# Tuning a minibinder against Rathayibacter DNA polymerase III

The starting design is a 69-residue minibinder modelled against DNA polymerase III from Rathayibacter, possibly a single domain of it. All structures and binding outcomes here are computed, and none has been checked by experiment.

Target sequence: MSLNFVSLDFETANAKRGSVIQIGVVRVIDGRVLTPFASFVTPPPGMGQFAPRNSAVHGMLPEQLIGAPDWPSILERLVRFADGLPIVAHNAQMERSVVEQASEAHGLVPPAFDYFCSLKLARGAYREEKSHSLAILSARIGLPSFAHHNAAADAVACANLVLNIARGWGVDDVRAMPVNWLMPRT

Starting binder: MDALERYRYLRRRDPRTGERYYALYDTEDGIIFFPPPDFDPSSPDDLAELASDIDEDDLDAEVLARIFR

Here is the predicted structure of the unmutated complex.
């Protein structure tokens, strides 16, 4: 299998899309899930307030961000890590909005990633399922789980979901899936 | 900073499964790497694969062996 992509997930402090506080990333090279990484992120100025709704999801505390790299440092690392590979995320519109808004808050031009939405892919592959949320779908179809509670867990789960679907269809290129899952350019 | 000062590891346990795993911390950049659950730090092949997967200039298999010692 020749499938090559980067799976990406963010956690946010509040409802502002640019309020990123954690990134989880993993590369998939030739269909093999490599070592994932996670990092805390200092959110852009004025976006750092922790909302209860978001905290109920990620379980993080503001003191965990002490000393965390800022968005420009994380973005530079992400661009190098991706190295021109397609970006995959579950509901990729959300992840694209994070990248765009955090970048704009720092006066940066967002990178020109190709974003592929694994939620769209899963809806095409598992048309009979009631829910295509990453957690529910992964559990229902018995995918391997990343057992650690960290920002990389959803990125790894997303990668494994895409690989499962690709293997089932006998597809070895993200761009050859029989579902249009590429996010339109803006 | 020297790689042996910059990188630290911890052994953790998944509270759901009881499975032990390594977390490799980049203490300068605040990044955490998660080797596979079956990663064996005494295996030269496992160290070489981890070094290649991380792809950091100051982390080769020999340096990783010293970090995980």
């Amino acid at each position: 299998m020749s499938l090559n992509f980067v799976s990406l997930d963010f956690e946010t402090a509040n409802a502002k899309r640019g309020s990123v506080i954690q990134i989880g990333v993993v590369r998939v090279i030739d269909g093999r899930v490599l070592t994932p990484f996670a990092s805390f992120v200092t959110p852009p100025p004025g976006m750092g307030q922790f909302a209860p709704r978001n905290s109920a999801v990620h379980g993080m505390l503001p003191e965990q961000l002490i000393g965390a790299p800022d968005w420009p440092s994380i973005l530079e690392r992400l661009v190098r890590f991706a190295d021109g590979l397609p970006i995959v995320a579950h509901n990729a519109q959300m992840e694209r909005s994070v990248v765009e808004q955090a970048s704009e808050a720092h006066g940066l031009v967002p990178p020109a990633f190709d974003y592929f939405c694994s939620l769209k892919l899963a809806r095409g592959a598992y048309r009979e399922e009631k829910s295509h949320s990453l957690a529910i779908l992964s559990a229902r179809i018995g995918l391997p789980s990343f057992a650690h509670h960290n920002a990389a867990a959803d990125a790894v789960a997303c990668a494994n979901l895409v690989l499962n679907i690709a293997r089932g269809w006998g597809v070895d290129d993200v761009r050859a899936m029989p579902v249009n899952w590429l996010m339109p350019r803006t | 900073m020297d790689a042996l000062e910059r990188y630290r590891y911890l052994r953790r346990r998944d509270p759901r499964t009881g499975e032990r795993y390594y977390a490799l911390y980049d203490t300068e950049d605040g990044i955490i790497f998660f080797p596979p659950p079956d990663f064996d730090p005494s295996s030269p092949d496992d160290l070489a694969e981890l070094a290649s997967d991380i792809d950091e200039d100051d982390l080769d298999a020999e340096v990783l062996a010293r970090i995980f010692r």

The binder's third strand and the following loop run along the target, with backbone hydrogen bonds from I32 to target A38 and from F34 to target P36. Binder I31 and F33 rest against target F37, while D29 and E56 form salt bridges with target R77. The binder's first helix meets target R32, L34 and T35, and binder D14 and Y21 reach target A147 and H148, respectively.

Each mutant is compared with its parent, the best design so far.

## 1. F33W

Binder F33, in the third strand, lies against target T35 and F37. A colleague thinks F33W binds more poorly than the parent. Is that so?

Prediction: No, it binds far more strongly, and becomes the parent. W33 keeps those contacts and adds target P36 and F81, so the larger ring probably fills hydrophobic space that phenylalanine leaves open. Nearby, binder I31 trades target R77 for S39, and binder F34 gains target A38.

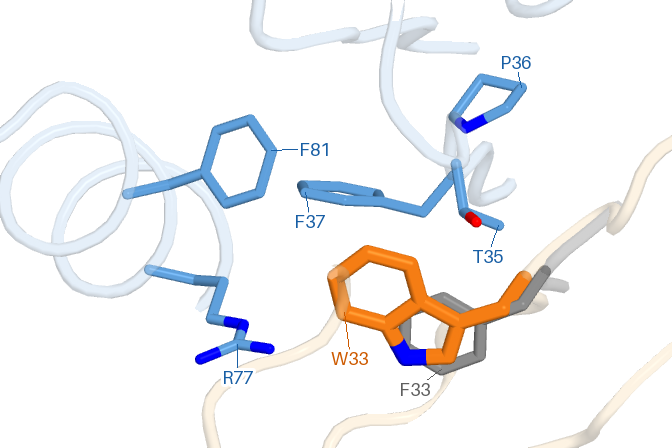
F33W beside target T35, P36, F37, R77 and F81, with the old side chain gray, the new one orange and target residues blue. Each close-up shows one of several predicted models, with close polar atoms joined by dashes; a bond that most other predictions lack is treated as absent in the text.

## 2. R16Y/F34E

In the binder's loops, R16 touches target H149, and F34 rests on target A38, H148 and A152. Is complex formation favoured or disfavoured by R16Y/F34E?

Prediction: Disfavoured. Y16 finds no lasting partner. E34 keeps the backbone bond and hydrogen-bonds to target N150, but loses the ring's packing. A charge may suit this partly nonpolar patch poorly, though either change could be responsible.

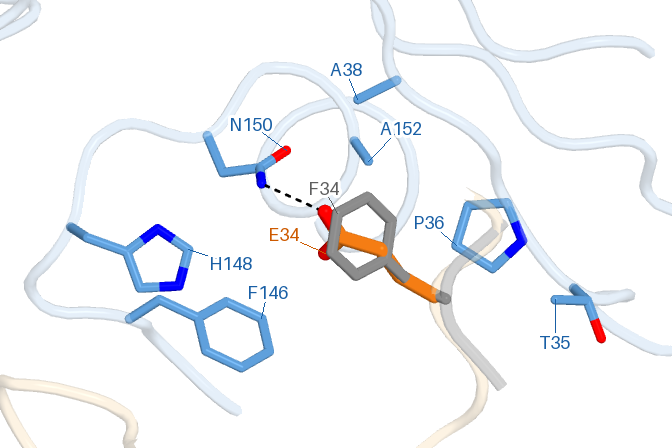
F34E with target T35, P36, A38, F146, H148, N150 and A152.

## 3. D29Q/I32V

Binder loop residue D29 pairs with target R77, and I32 bonds to target A38 through its backbone. Would dropping D29Q/I32V from the panel mean missing a better binder?

Prediction: No, drop it; binding declines steeply. V32 keeps the backbone bond, while binder F34 loses target A38. Q29 still touches and hydrogen-bonds to R77 but cannot form a salt bridge, making the lost charge the likelier cause.

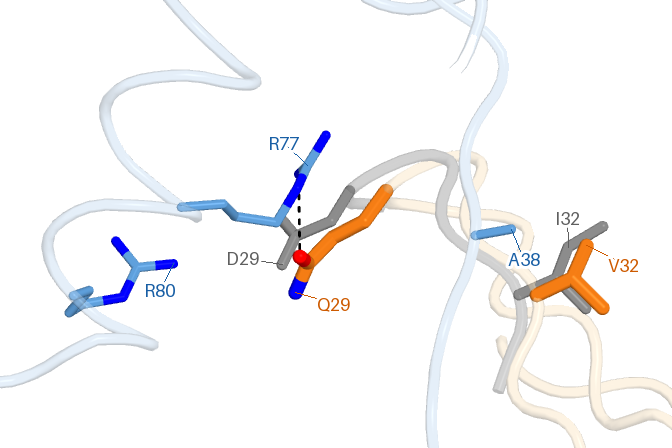
D29Q and I32V with target A38, R77 and R80.

## 4. D29E

The parent retains the salt bridge from D29 to target R77. Does the D29E mutant hold the target more tightly?

Prediction: Seemingly not; its grip stays similar, and D29 remains. The longer E29 lies against R77 and forms salt bridges with both it and target R80. The negative charge appears to matter more than its reach.

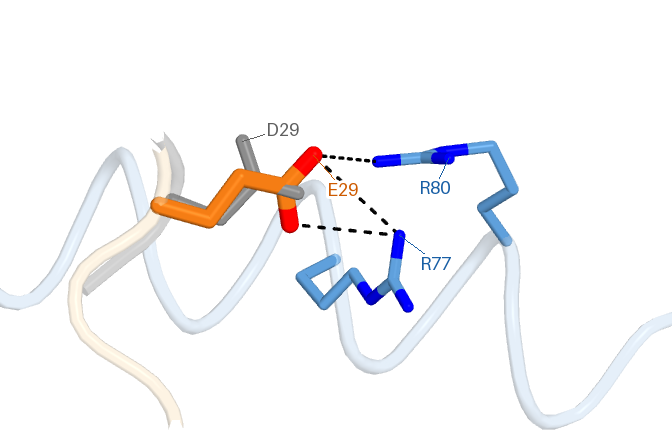
D29E with target R77 and R80.

## 5. E49R

E49, in the binder's first helix, forms a salt bridge with target R32. Does E49R make a weaker binder?

Prediction: No, a stronger one, and the change is carried forward. The salt bridge disappears and R49 makes no persistent target contact, so the contacts do not explain the gain.

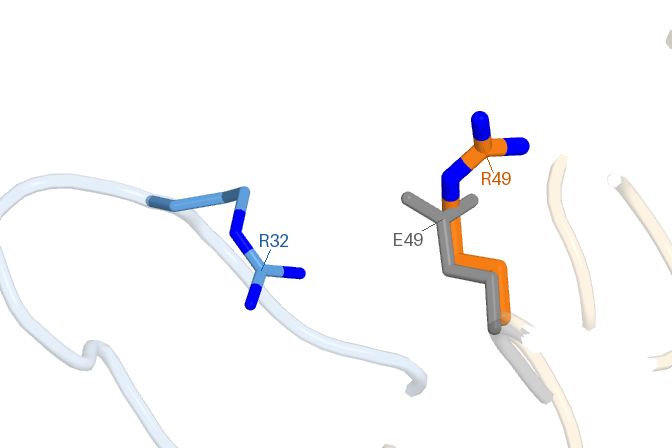
E49R with target R32.

## 6. F34L

In the new parent, F34 bonds to the backbone of target P36 and touches target A38 and A152. Is F34L likely to hurt the interaction?

Prediction: No, it probably stays the same, and F34 is kept. L34 preserves the backbone bond and packs against target F146 and H149 instead, while binder R6 comes near target R77. A nonpolar side chain seems sufficient here, aromatic or otherwise.

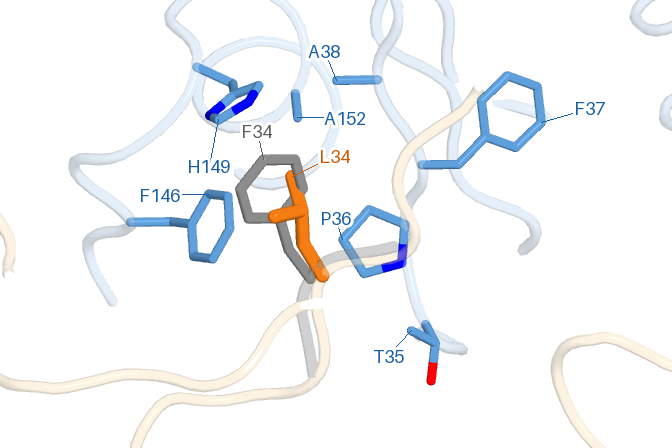
F34L with target T35, P36, F37, A38, F146, H149 and A152.

## 7. R16L/T17E

Binder loop residue R16 touches target H149, and its neighbour T17 grazes target A147. Is a colleague justified in expecting poorer binding from R16L/T17E?

Prediction: Yes, binding weakens. L16 loses the contact, E17 only brushes target S145, and binder R6 approaches the like-charged target R77. As in mutant 2, losing R16 may contribute, but a second change clouds the comparison.

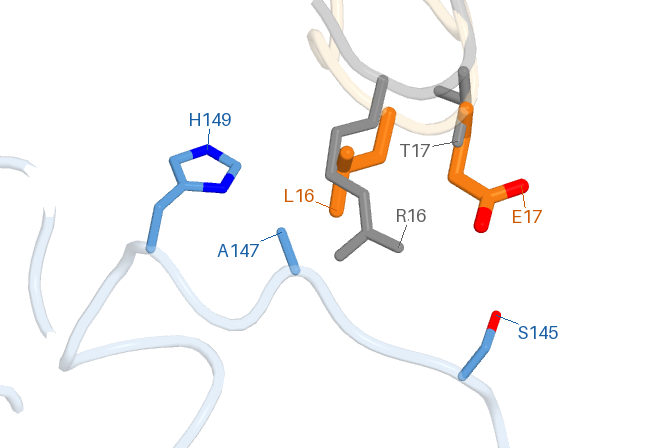
R16L and T17E with target S145, A147 and H149.

## 8. I31F

I31, in the binder's third strand, sits against target F37 and S39. Does I31F favour or disfavour complex formation?

Prediction: It disfavours it. F31 reaches further, to target I74 and R77, and binder D14 gains a hydrogen bond to the backbone of target A147, yet binder F34 loses target A38. The ring may disturb how the strand sits, outweighing the added contacts.

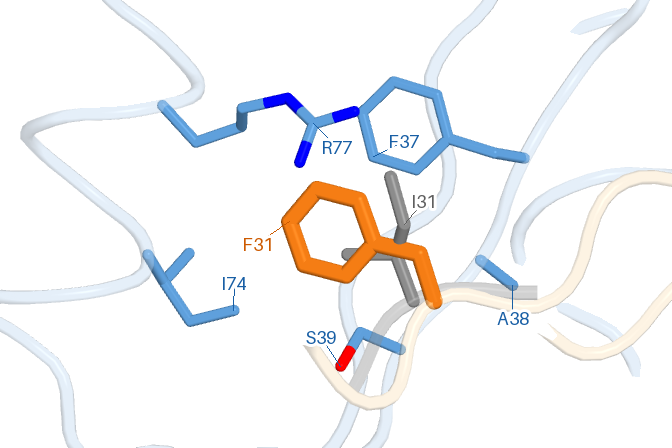
I31F with target F37, A38, S39, I74 and R77.

## 9. I32V

Binder I32 meets target A38 backbone to backbone. Would leaving out I32V, taken alone, mean missing a better binder?

Prediction: No, it binds about the same, so the parent stands. The backbone bond survives, and binder R6 nears target R77 without evident cost. This points to D29Q as the main problem in mutant 3, although that mutant had an earlier parent.

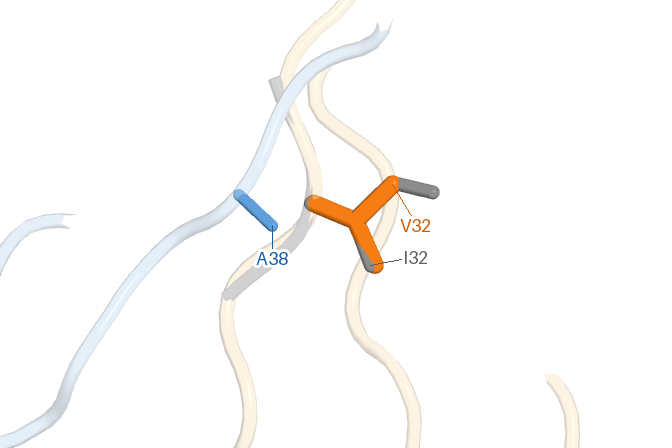
I32V with target A38.

## 10. D14W

D14, in the binder's first strand, rests on target A147. Does D14W tighten the hold on the target?

Prediction: Seemingly not; the grip loosens. W14 touches the same alanine and finds no new partner, while binder R6 again nears target R77. A bulky hydrophobic ring may be ill-suited here, but the contacts offer no clear cause.

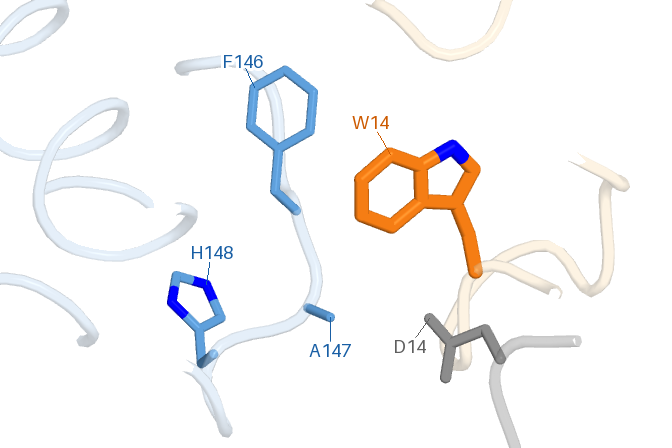
D14W with target F146, A147 and H148.

## 11. D14N

The parent still has D14 against target A147. Does D14N, which removes the charge but keeps the size, weaken binding?

Prediction: No, binding is essentially unchanged, and D14 stays. N14 only skims A147, suggesting that neither the charge nor close packing is essential and that a small polar residue serves.

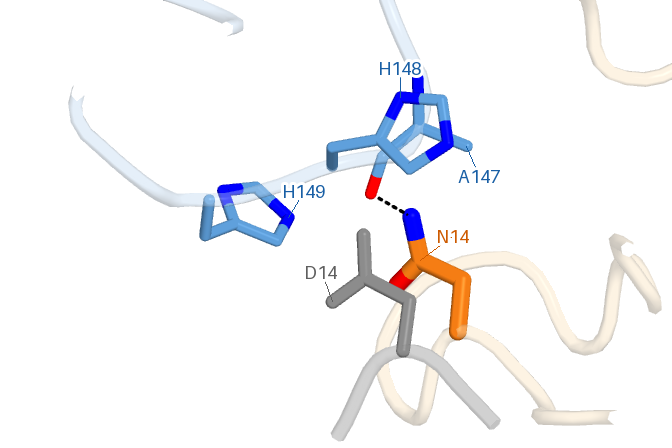
D14N with target A147, H148 and H149.

## 12. D14L/I31N

Binder D14 touches target A147, and I31 touches target F37 and S39. Is D14L/I31N likely to harm the interaction?

Prediction: Yes, severely. L14 still meets A147, but N31 keeps only F37. Binder F34 loses target A38, and binder E56 loses its salt bridge with target R77, although binder D29 gains packing and a backbone hydrogen bond there. A polar amide probably suits F37 poorly, and L14 may share the blame.

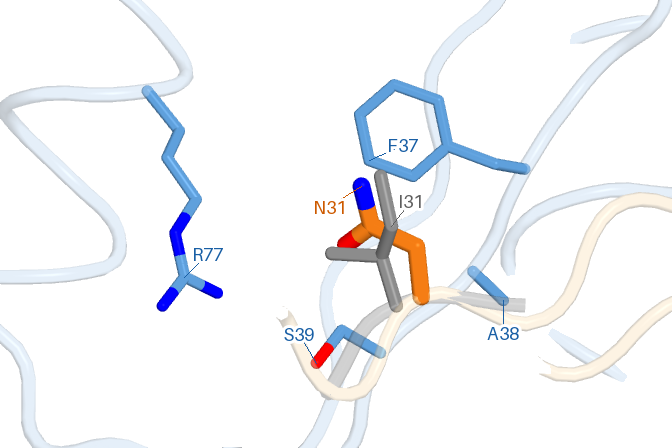
I31N with target F37, A38, S39 and R77.

## 13. I32T/P37L

Binder I32 bonds to the backbone of target A38, while binder loop residue P37 has no regular target contact. A colleague expects I32T/P37L to bind more poorly. Does it?

Prediction: No, it binds more strongly, and both changes enter the parent. T32 preserves the backbone bond, L37 reaches target A147, and binder D29 adds a salt bridge with target R80. The new nonpolar contact is a plausible cause, but neither change is tested alone.

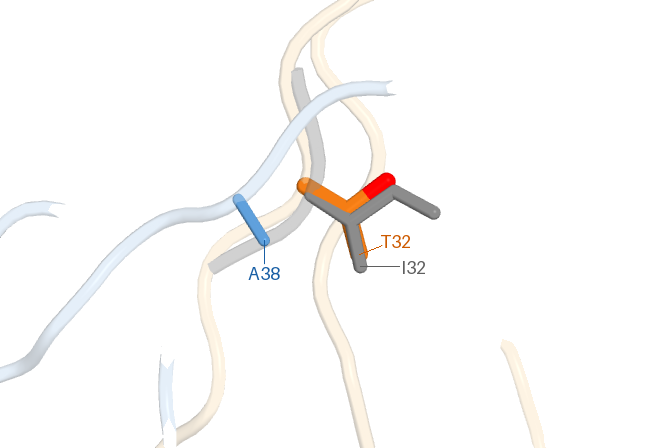
I32T with target A38.

## 14. L37F/I54S

Binder L37 now rests on target A147, and I54, in the first helix, grazes target R27. Is the complex favoured or disfavoured by L37F/I54S?

Prediction: Strongly disfavoured. The mutant has no reliably modelled position on the target, so its contacts cannot be read. The ring might fit badly, or serine might undermine the binder's own packing; both are conjecture.

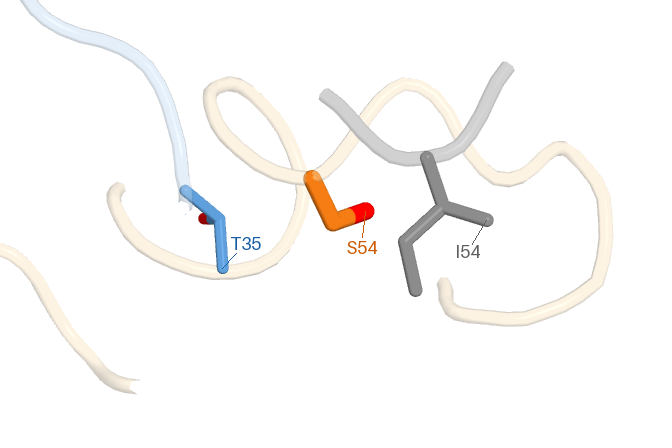
I54S with target T35.

## 15. D29Y/I31Y

Binder D29 pairs with target R77 and R80, and I31 lies against target F37 and S39. Would skipping D29Y/I31Y mean missing a better binder?

Prediction: No, skip it; binding falls sharply. Y29 gives up the salt bridges and merely brushes target S39 and P69, while Y31 extends to target I74 and R77. Binder R16 gains a hydrogen bond to target S145, but binder G30 loses its backbone bond to target S39 and binder F34 loses target A38. Lost charge and a displaced strand may both contribute, echoing mutants 3 and 8.

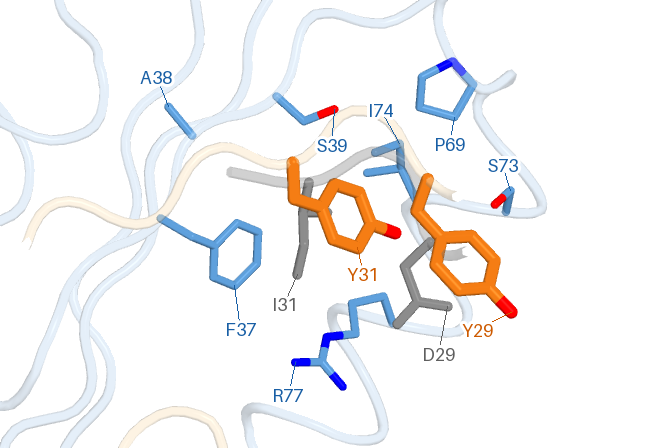
I31Y and D29Y with target F37, A38, S39, P69, S73, I74 and R77.

## 16. R16W/T32F

In this parent, R16 lightly touches target F146 and A147, and T32 bonds to the backbone of target A38. Does R16W/T32F hold on more tightly?

Prediction: Seemingly not; its grip loosens. W16 packs against target H149 and F32 keeps the backbone bond, but binder D29 loses its salt bridge with target R80. Either large ring could be shifting the fit.

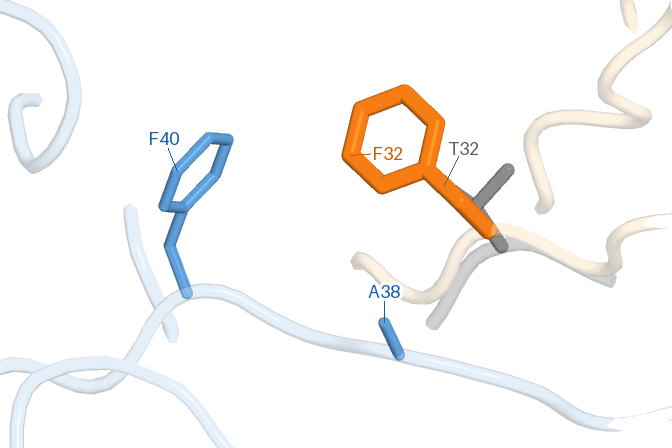
T32F with target A38 and F40.

## 17. D53M

D53, in the binder's first helix, packs against target L34 and T35. It hydrogen-bonds to the side chain and backbone of T35, and has a backbone hydrogen bond with target R27. Does D53M make a weaker binder?

Prediction: Yes, far weaker. M53 keeps the packing but none of the hydrogen bonds. Binder I54 now touches target T35, while binder W33 loses target P36. Methionine probably cannot replace the carboxylate as an anchor for the helix.

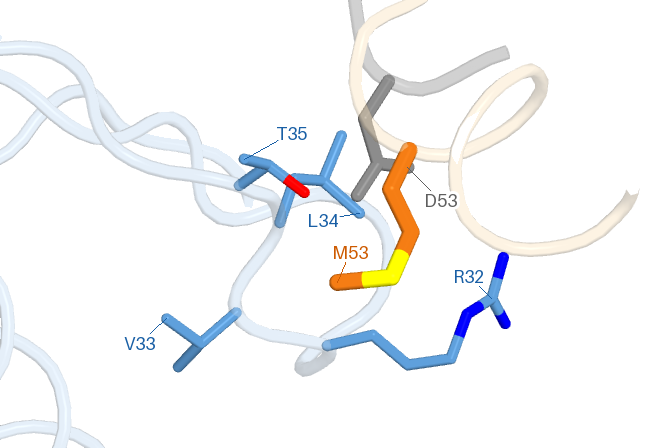
D53M with target R32, V33, L34 and T35.

## What this target wants

The best design is mutant 13, carrying I32T/F33W/P37L/E49R. Its modelled interface is confident, and it is predicted to bind far better than the start.

Final binder: MDALERYRYLRRRDPRTGERYYALYDTEDGITWFPPLDFDPSSPDDLARLASDIDEDDLDAEVLARIFR

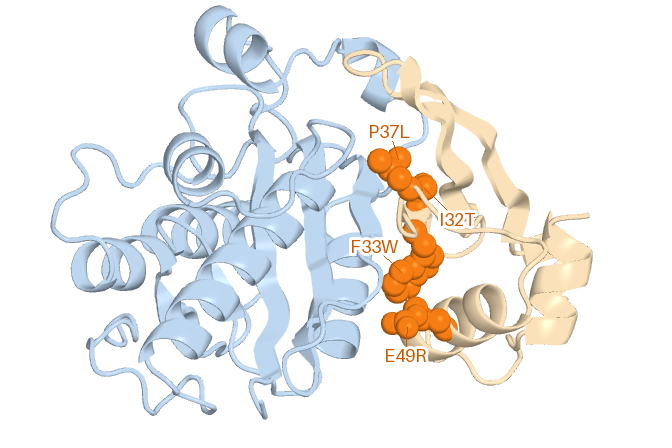
The whole final complex, with the target pale blue, the binder pale orange and side chains that differ from the start shown as orange spheres.

The predictions favour a binder strand held by backbone bonds from positions 30, 32 and 34 to target S39, A38 and P36. Along it, they favour isoleucine at 31 against target F37, a compact residue at 32, tryptophan at 33 reaching target F81, and phenylalanine or leucine at 34.

Flanking the strand, they favour an acid at binder position 29 facing target R77 and R80, which binder E56 also engages, and aspartate at 53 hydrogen-bonded to target T35. Near target A147, a small polar residue serves at binder position 14, and leucine at 37 is favoured together with T32. Arginine is preferred to glutamate at binder position 49, unexplained by its position near the like-charged target R32.

The predictions argue against extra bulk at binder positions 14 and 31 and against losing the hydrogen bonds at 53. On evidence from paired changes only, they also discourage removing the charge at 29, replacing R16, or placing a polar residue at 31, an acid at 34 or a large ring at 32.